# Refining a nanobody against an ArsR family regulator

The site on this ArsR family transcriptional regulator from Pseudomonadota poses a problem of mixed chemistry. Its helices and adjoining loop present nonpolar side chains alongside threonines, a histidine and acidic groups. A binder must cover the oily patches without stranding polar atoms away from water.

Target sequence: MMDMLSEEAVRMKERVEEASAFLKSLANPDRLLVACALVDGERSVRELEDLLGIRQPGLSQQLGALREAGLVVARKAGKQVFYRLADPRVETFITTMHALFCAPQAGRGGDGDGH

Starting nanobody: EVQLLESGGGLVQAGDSLRLSCAASGRTSSLKEMGWFRQAPGKEREFVAAIYLLTGVAYYADSVKGRFTISRDNAKNTVYLQMNSLKPEDTAIYYCAAIKRLYFGGGFRPENIDYWGQGTQVTVSS

The predicted pose of the binder on its target:
């Protein structure tokens, strides 16, 4: 009885730790914006700068952090570097976040559209 | 590159049910959300319901909550709108709509729609 409850608690703790690390990687506003911009597909560093307005070296630091966390991968094409999402959980997380923050809600205004 | 085809419209009496279907064809893997708008004579096109294709999460206009249900069958690239307890006020042309991006400042709005169907008429007599 107690050993089985201890095993379940250990499994729960391990899953929470993995989820926490994933959330920490995306909790930074700039990293989250980069991840959102990559949901639709691969983008060059130049495209990300232009789209998001994140200046160097800050953008490189955020891309580095995402790459270190395994959430994005880079490829070189000539003088350009392109990034894409590497972890399929990122798109699912962003899609879920979009439903929570960007989908219409009652009492938020508009024609039934929350934003 | 994506085509949307609605079906299931018709003439019914108040209190009846109808189920609309929207089949997507072409480059459907790019789609993020699908849903329905409607337009009554002399009125602007209004939002009815939408669904996130990846997660299955749905949302609705206040006027249809509790009566209408949107669902998806990703294997068939099809979404459905089950319309229960129909009222004369639900009379409209119903348009299937799809977008290929998540819009963080606007959502499922007419100006953000990438693809529209041709529409199917729903008429609810009293």

Residues are numbered sequentially along each chain, without an antibody numbering scheme. All structures and effects on binding described here are computed, with none measured in a laboratory.

Initially, the binder's CDR2 loop lies along the target's Glu91 to Pro104, CDR3 reaches Cys36, Asp40 and His98, and Lys32 in CDR1 forms a salt bridge with Glu91. Each step makes replacements in the binder and compares the result with the reference, the best design so far.

## Step 1: Y59F and G107R

The binder's Tyr59, in CDR2, rests on the target's Ala103 and Pro104, while Gly107, in CDR3, has no stable contact. Against the reference, this pair sharply lowers predicted affinity. No reliable pose emerges, so the lost hydroxyl and the added arginine cannot be judged separately.

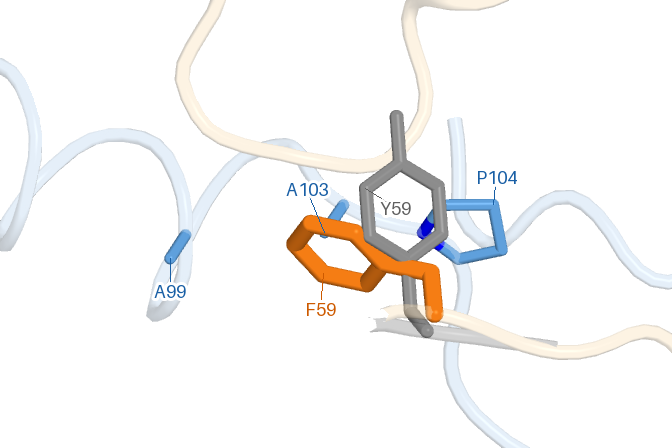
Y59F near the target's Ala99, Ala103 and Pro104, with the old side chain gray, the new one orange and target residues blue. In every panel, a dashed line is a polar contact in that particular model; a bond that most other predictions lack is treated as absent in the text.

## Step 2: Y103F

The binder's Tyr103, in CDR3, hydrogen-bonds through its backbone to the target's His98. The binder carrying Y103F shows essentially no change in predicted affinity. The pose shifts, but the bond survives, as it needs no side-chain hydroxyl. The reference keeps tyrosine.

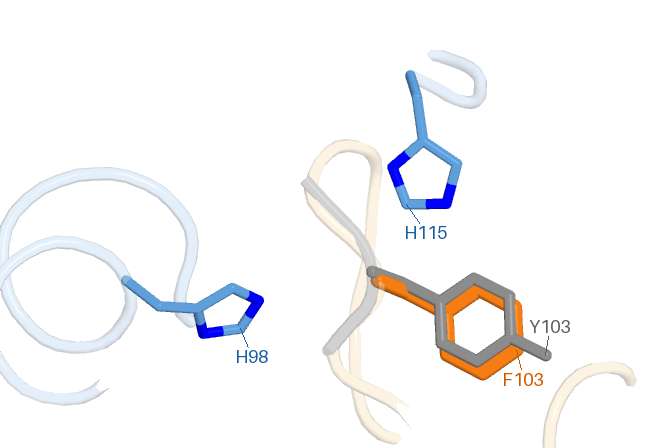
Y103F with the target's His98 and His115.

## Step 3: Y52R and L54K

In CDR2, Tyr52 lies against the target's Thr95, His98 and Ala99, hydrogen-bonding to His98 and the Ala99 backbone. Its neighbor Leu54 touches the target's Glu91, Thr92 and Thr95. The computed outcome is a large loss, with no dependable pose. Two flexible, charged side chains may substitute poorly for a ring and a leucine on this helix.

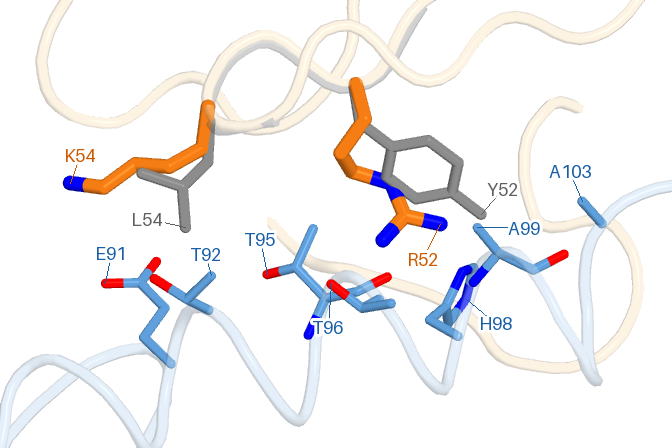
Y52R and L54K beside the target's Glu91, Thr92, Thr95, His98 and Ala99.

## Step 4: G107R

The binder's Gly107 has no lasting partner on the target. In the model, the G107R variant looks like a far worse binder than the reference, and its placement is uncertain. This replacement could therefore account for step 1 by itself. Arginine may crowd the interface or disturb the shape of CDR3.

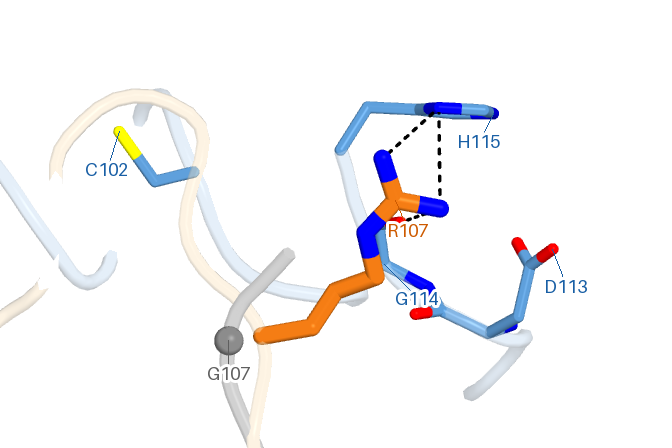
G107R with the target's Cys102, Asp113, Gly114 and His115.

## Step 5: E33P and R109Q

Glu33, in CDR1, grazes the target's His98, and Arg109, in CDR3, makes no steady contact. After these replacements, predicted affinity is lower.

Neither new residue holds onto the target, and the pose moves. The binder's Phe47 gains contact with Pro104, Phe104 with Met97 and the Gly106 backbone with His98, while Leu54 leaves Thr92. These contacts do not explain the loss, though proline might distort CDR1.

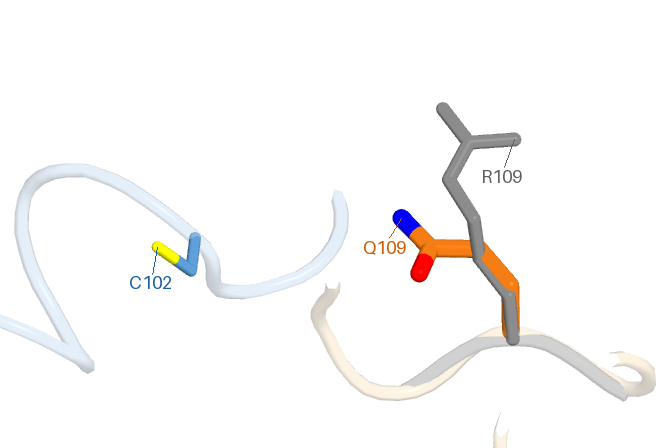
R109Q with the target's Cys102.

## Step 6: Y52I and R109G

The binder's Tyr52 supplies packing and hydrogen bonds around the target's His98, whereas Arg109 has no regular partner. The predicted effect is strongly unfavorable, and no trustworthy pose results. Isoleucine lacks tyrosine's reach and hydroxyl, but the new glycine could also loosen CDR3.

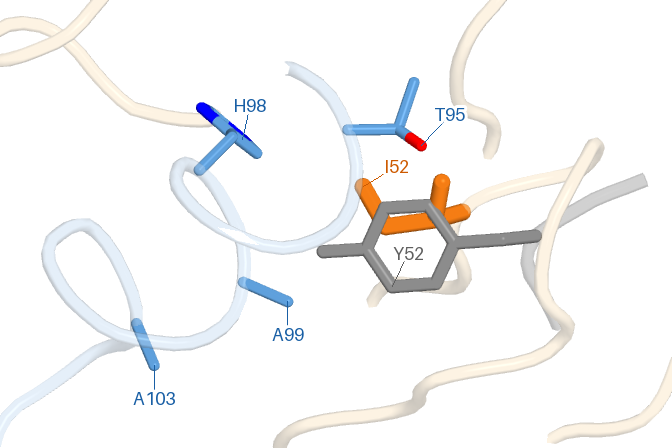
Y52I with the target's Thr95, His98, Ala99 and Ala103.

## Step 7: Y59E and F104Q

The binder's Tyr59 covers the target's Ala103 and Pro104, and Phe104, in CDR3, meets Cys36, His98 and Cys102. With the reference as baseline, the pair greatly lowers computed affinity. The model cannot place the binder with confidence. Exchanging both rings for polar groups probably sacrifices nonpolar packing, though each one's share is unknown.

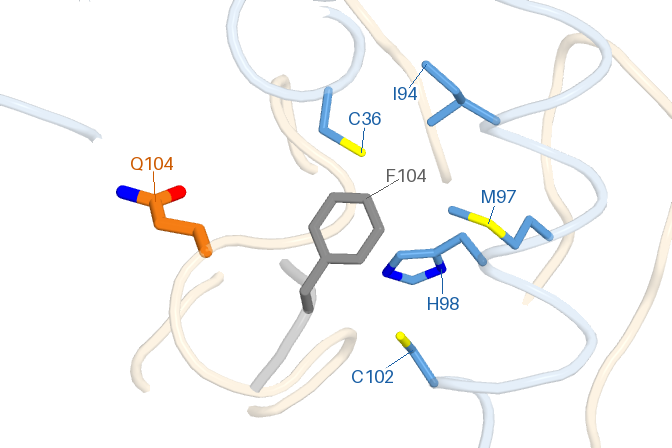
F104Q among the target's Cys36, Ile94, Met97, His98 and Cys102.

## Step 8: T55I and G107L

Thr55, in CDR2, touches the target's Thr95, while the binder's Gly107 has no stable contact. Compared with the reference, this variant shows a gain in predicted affinity.

Ile55 spans the target's Thr95 and Thr96, and Leu107 reaches Cys102. The pose shifts. The binder's Leu102 gains backbone hydrogen bonds to Asp40 and His98, and Tyr103 now packs against Cys36. In exchange, Arg101 loses its salt bridge to Asp40, Tyr103 its backbone bond to His98, and Phe104 its contact with His98. Added nonpolar surface plausibly helps, although neither replacement can take sole credit. Both enter the new reference.

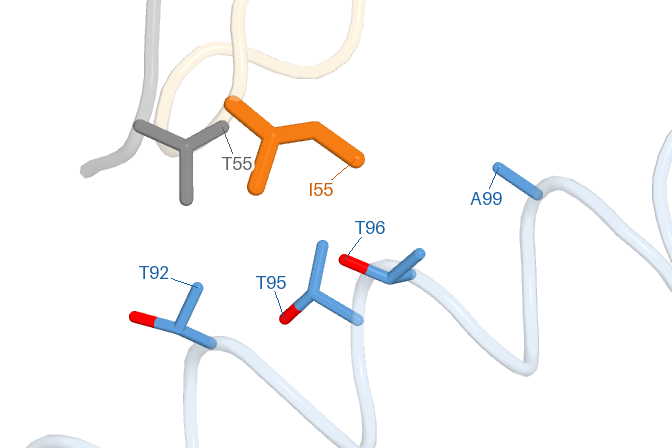
T55I with the target's Thr92, Thr95, Thr96 and Ala99.

## Step 9: G56A and Y59R

Gly56, in CDR2, makes no steady contact, and the binder's Tyr59 sits on the target's Ala103 and Pro104. The modelled outcome for binding is about even. Ala56 finds no partner, while Arg59 retains only Ala103, suggesting that the Pro104 contact is dispensable. The reference stands.

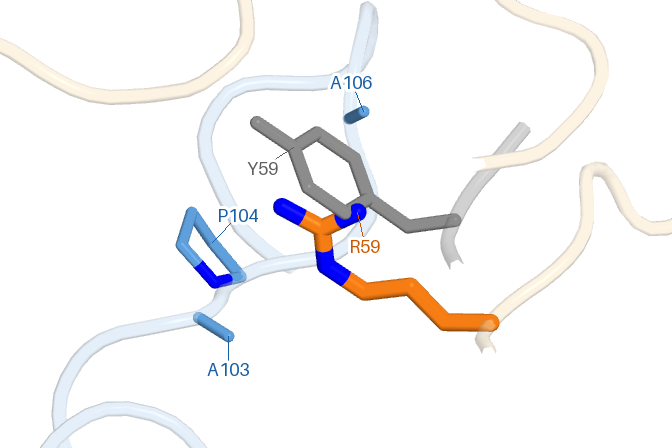
Y59R with the target's Ala103, Pro104 and Ala106.

## Step 10: Y59M

This replacement takes the binder's Tyr59 ring off the target's Ala103 and Pro104. The Y59M variant is predicted to bind about as well as the reference. Met59 only brushes the target's Ala103 and Ala106, so close packing on this loop seems to add little. Tyrosine stays.

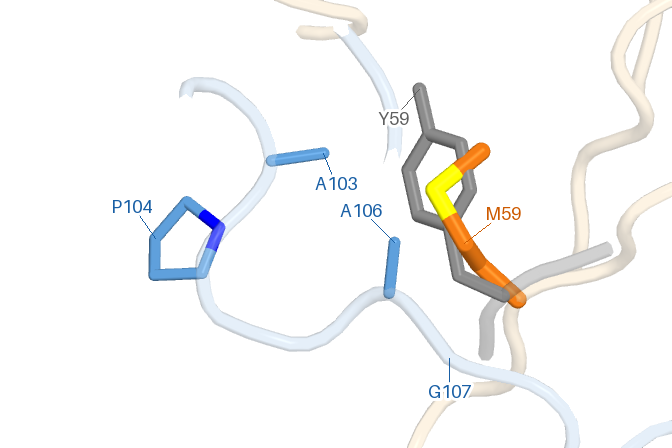
Y59M with the target's Ala103, Pro104, Ala106 and Gly107.

## Step 11: Y103F

The binder's Tyr103 now packs against the target's Cys36, Ile94, His98 and Cys102. It hydrogen-bonds to the backbones of Ile94 and His98, and its own backbone bonds to Asp40. After Y103F, predicted affinity is higher.

In a shifted pose, Phe103 touches Cys36, Val39, Ile94 and His98 and keeps the Asp40 bond. This largely nonpolar pocket may suit a plain ring well enough to outweigh the hydroxyl's bonds. In step 2, the residue lacked this packing, which could explain why the same replacement was neutral. Phe103 joins the reference.

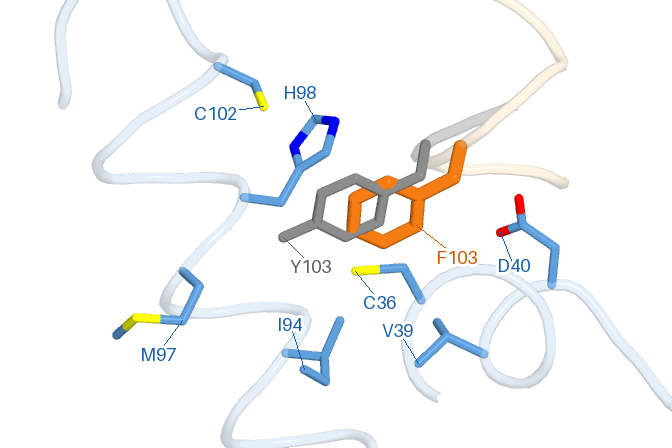
Y103F among the target's Cys36, Val39, Asp40, Ile94, His98 and Cys102.

## Step 12: E33M and I99Q

The binder's Glu33 skims the target's His98, and Ile99, in CDR3, has no consistent contact. The computed effect on binding is roughly neutral. Neither new side chain engages the target, so there is apparently little to gain or lose. Neither is kept.

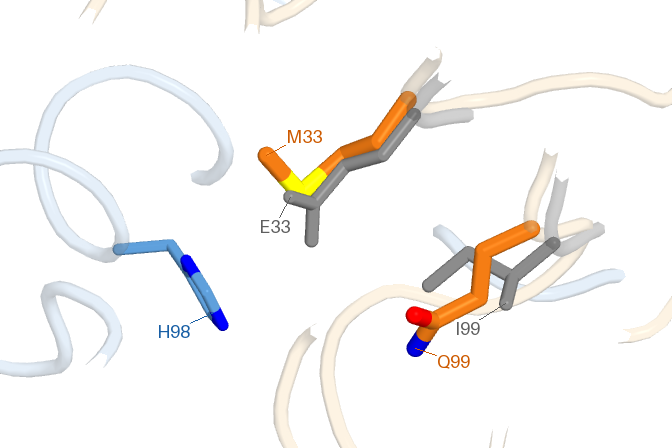
E33M and I99Q with the target's His98.

## Step 13: L54K and L107G

The binder's Leu54 rests on the target's Glu91 and Thr92, and Leu107 lightly touches His98 and Cys102. Relative to the reference, the pair lowers predicted affinity. The pose shifts, with Lys54 keeping both partners but forming no salt bridge to Glu91, and Gly107 losing contact. Either the added charge or the missing leucine bulk could be responsible.

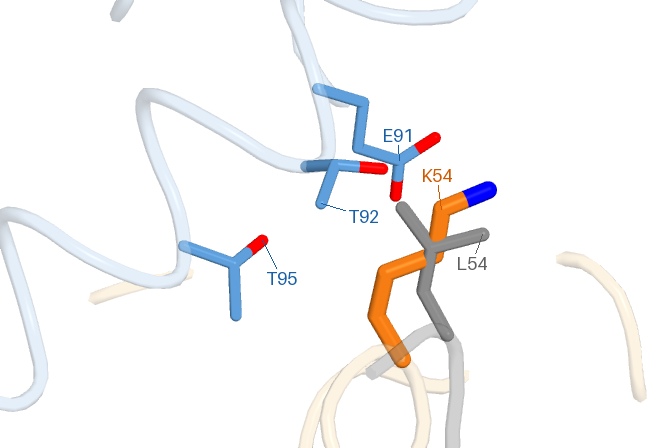
L54K with the target's Glu91, Thr92 and Thr95.

## Step 14: Y52I

The binder's Tyr52 lies across the target's Thr95, His98, Ala99 and Ala103 and hydrogen-bonds to His98. The binder carrying Y52I shows a large loss of predicted affinity.

Ile52 retains only Ala99. Although the binder's Leu54 gains Thr95, Lys32 loses its packing on Val39, Ile55 leaves Thr96, and Leu102 loses its backbone bond to His98. Tyrosine thus appears to steady the surrounding interface, consistent with steps 3 and 6.

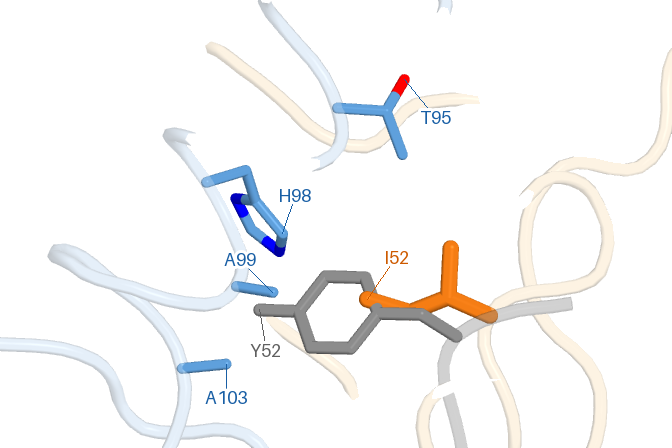
Y52I with the target's Thr95, His98, Ala99 and Ala103.

## Step 15: L107R

The binder's Leu107 makes glancing contact with the target's His98 and Cys102. The predicted outcome of L107R is a loss. Arg107 just reaches Cys102 and Pro104, while the binder's Leu54 picks up Thr95. These small changes explain little, but together with step 4 the result suggests that a long, charged side chain fits poorly here.

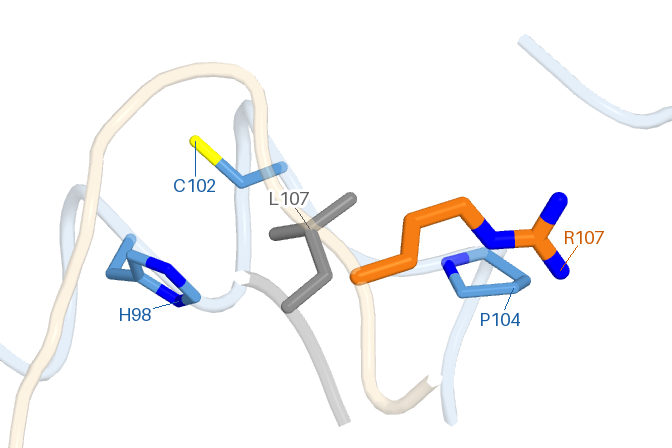
L107R with the target's His98, Cys102 and Pro104.

## Step 16: Y59F and F108K

The binder's Tyr59 contacts the target's Ala103, Pro104 and Gln105, while Phe108, in CDR3, has no steady contact. In the model, this variant looks like a worse binder than the reference.

Phe59 keeps Ala103 and Pro104, Lys108 reaches Pro104, and the binder's Tyr52 gains a bond to the His98 backbone. As the pose shifts, however, Phe103 trades the target's Val39, Ile94 and His98 for Ala37 and Leu51. That displacement may be the cost. Because position 59 tolerates other residues, F108K is the likelier cause, though it is untested alone.

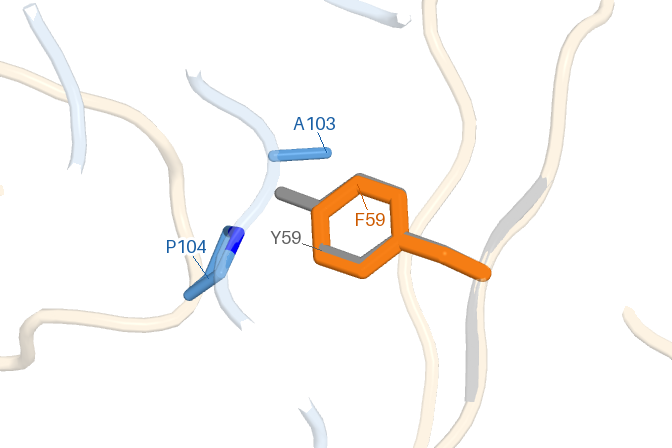
Y59F with the target's Ala103 and Pro104.

## The resulting design

The best design is the reference from step 11, carrying T55I, Y103F and G107L. It is predicted to bind far better than the starting nanobody, with moderate confidence in the modelled interface.

Final sequence: EVQLLESGGGLVQAGDSLRLSCAASGRTSSLKEMGWFRQAPGKEREFVAAIYLLIGVAYYADSVKGRFTISRDNAKNTVYLQMNSLKPEDTAIYYCAAIKRLFFGGLFRPENIDYWGQGTQVTVSS

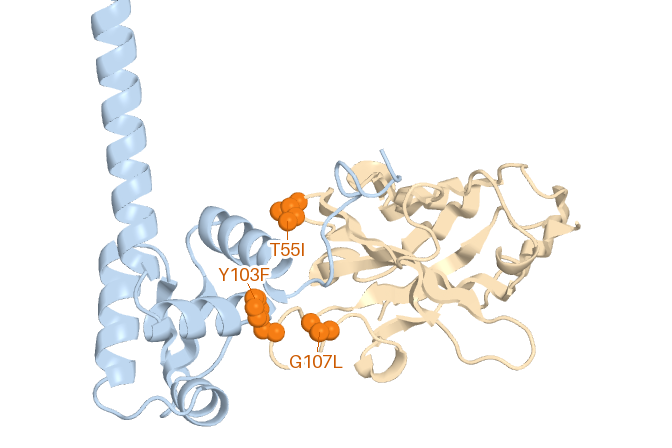
The final complex, with the target pale blue, the binder pale orange and the side chains that differ from the start as orange spheres.

## What this target wants

The predictions favor an interface built around the target's His98. In the binder, position 52 calls for tyrosine, which both covers the helix and hydrogen-bonds to that histidine. Position 103 favors phenylalanine once it sits among the target's Cys36, Val39, Ile94 and His98. Nonpolar isoleucine at 55 and leucine at 107 are favored as a pair.

Supporting contacts come from the binder's Leu54 on Glu91 and Thr92, Phe104 on Ala37, Leu51 and Leu52, and Lys32 in its salt bridge with Glu91. Backbone hydrogen bonds from the binder's residues 102 and 103 hold CDR3 to the target's Asp40. Position 59 is more forgiving, accepting methionine or, alongside G56A, arginine.

The predictions argue against replacing Tyr52 or putting arginine at 107. Lysine at 54 or 108, glutamate at 59, glutamine at 104 and proline at 33 are also suspect, though each appears only in paired replacements. Overall, the modelled site prefers close nonpolar packing and a few well-placed hydrogen bonds to added charge.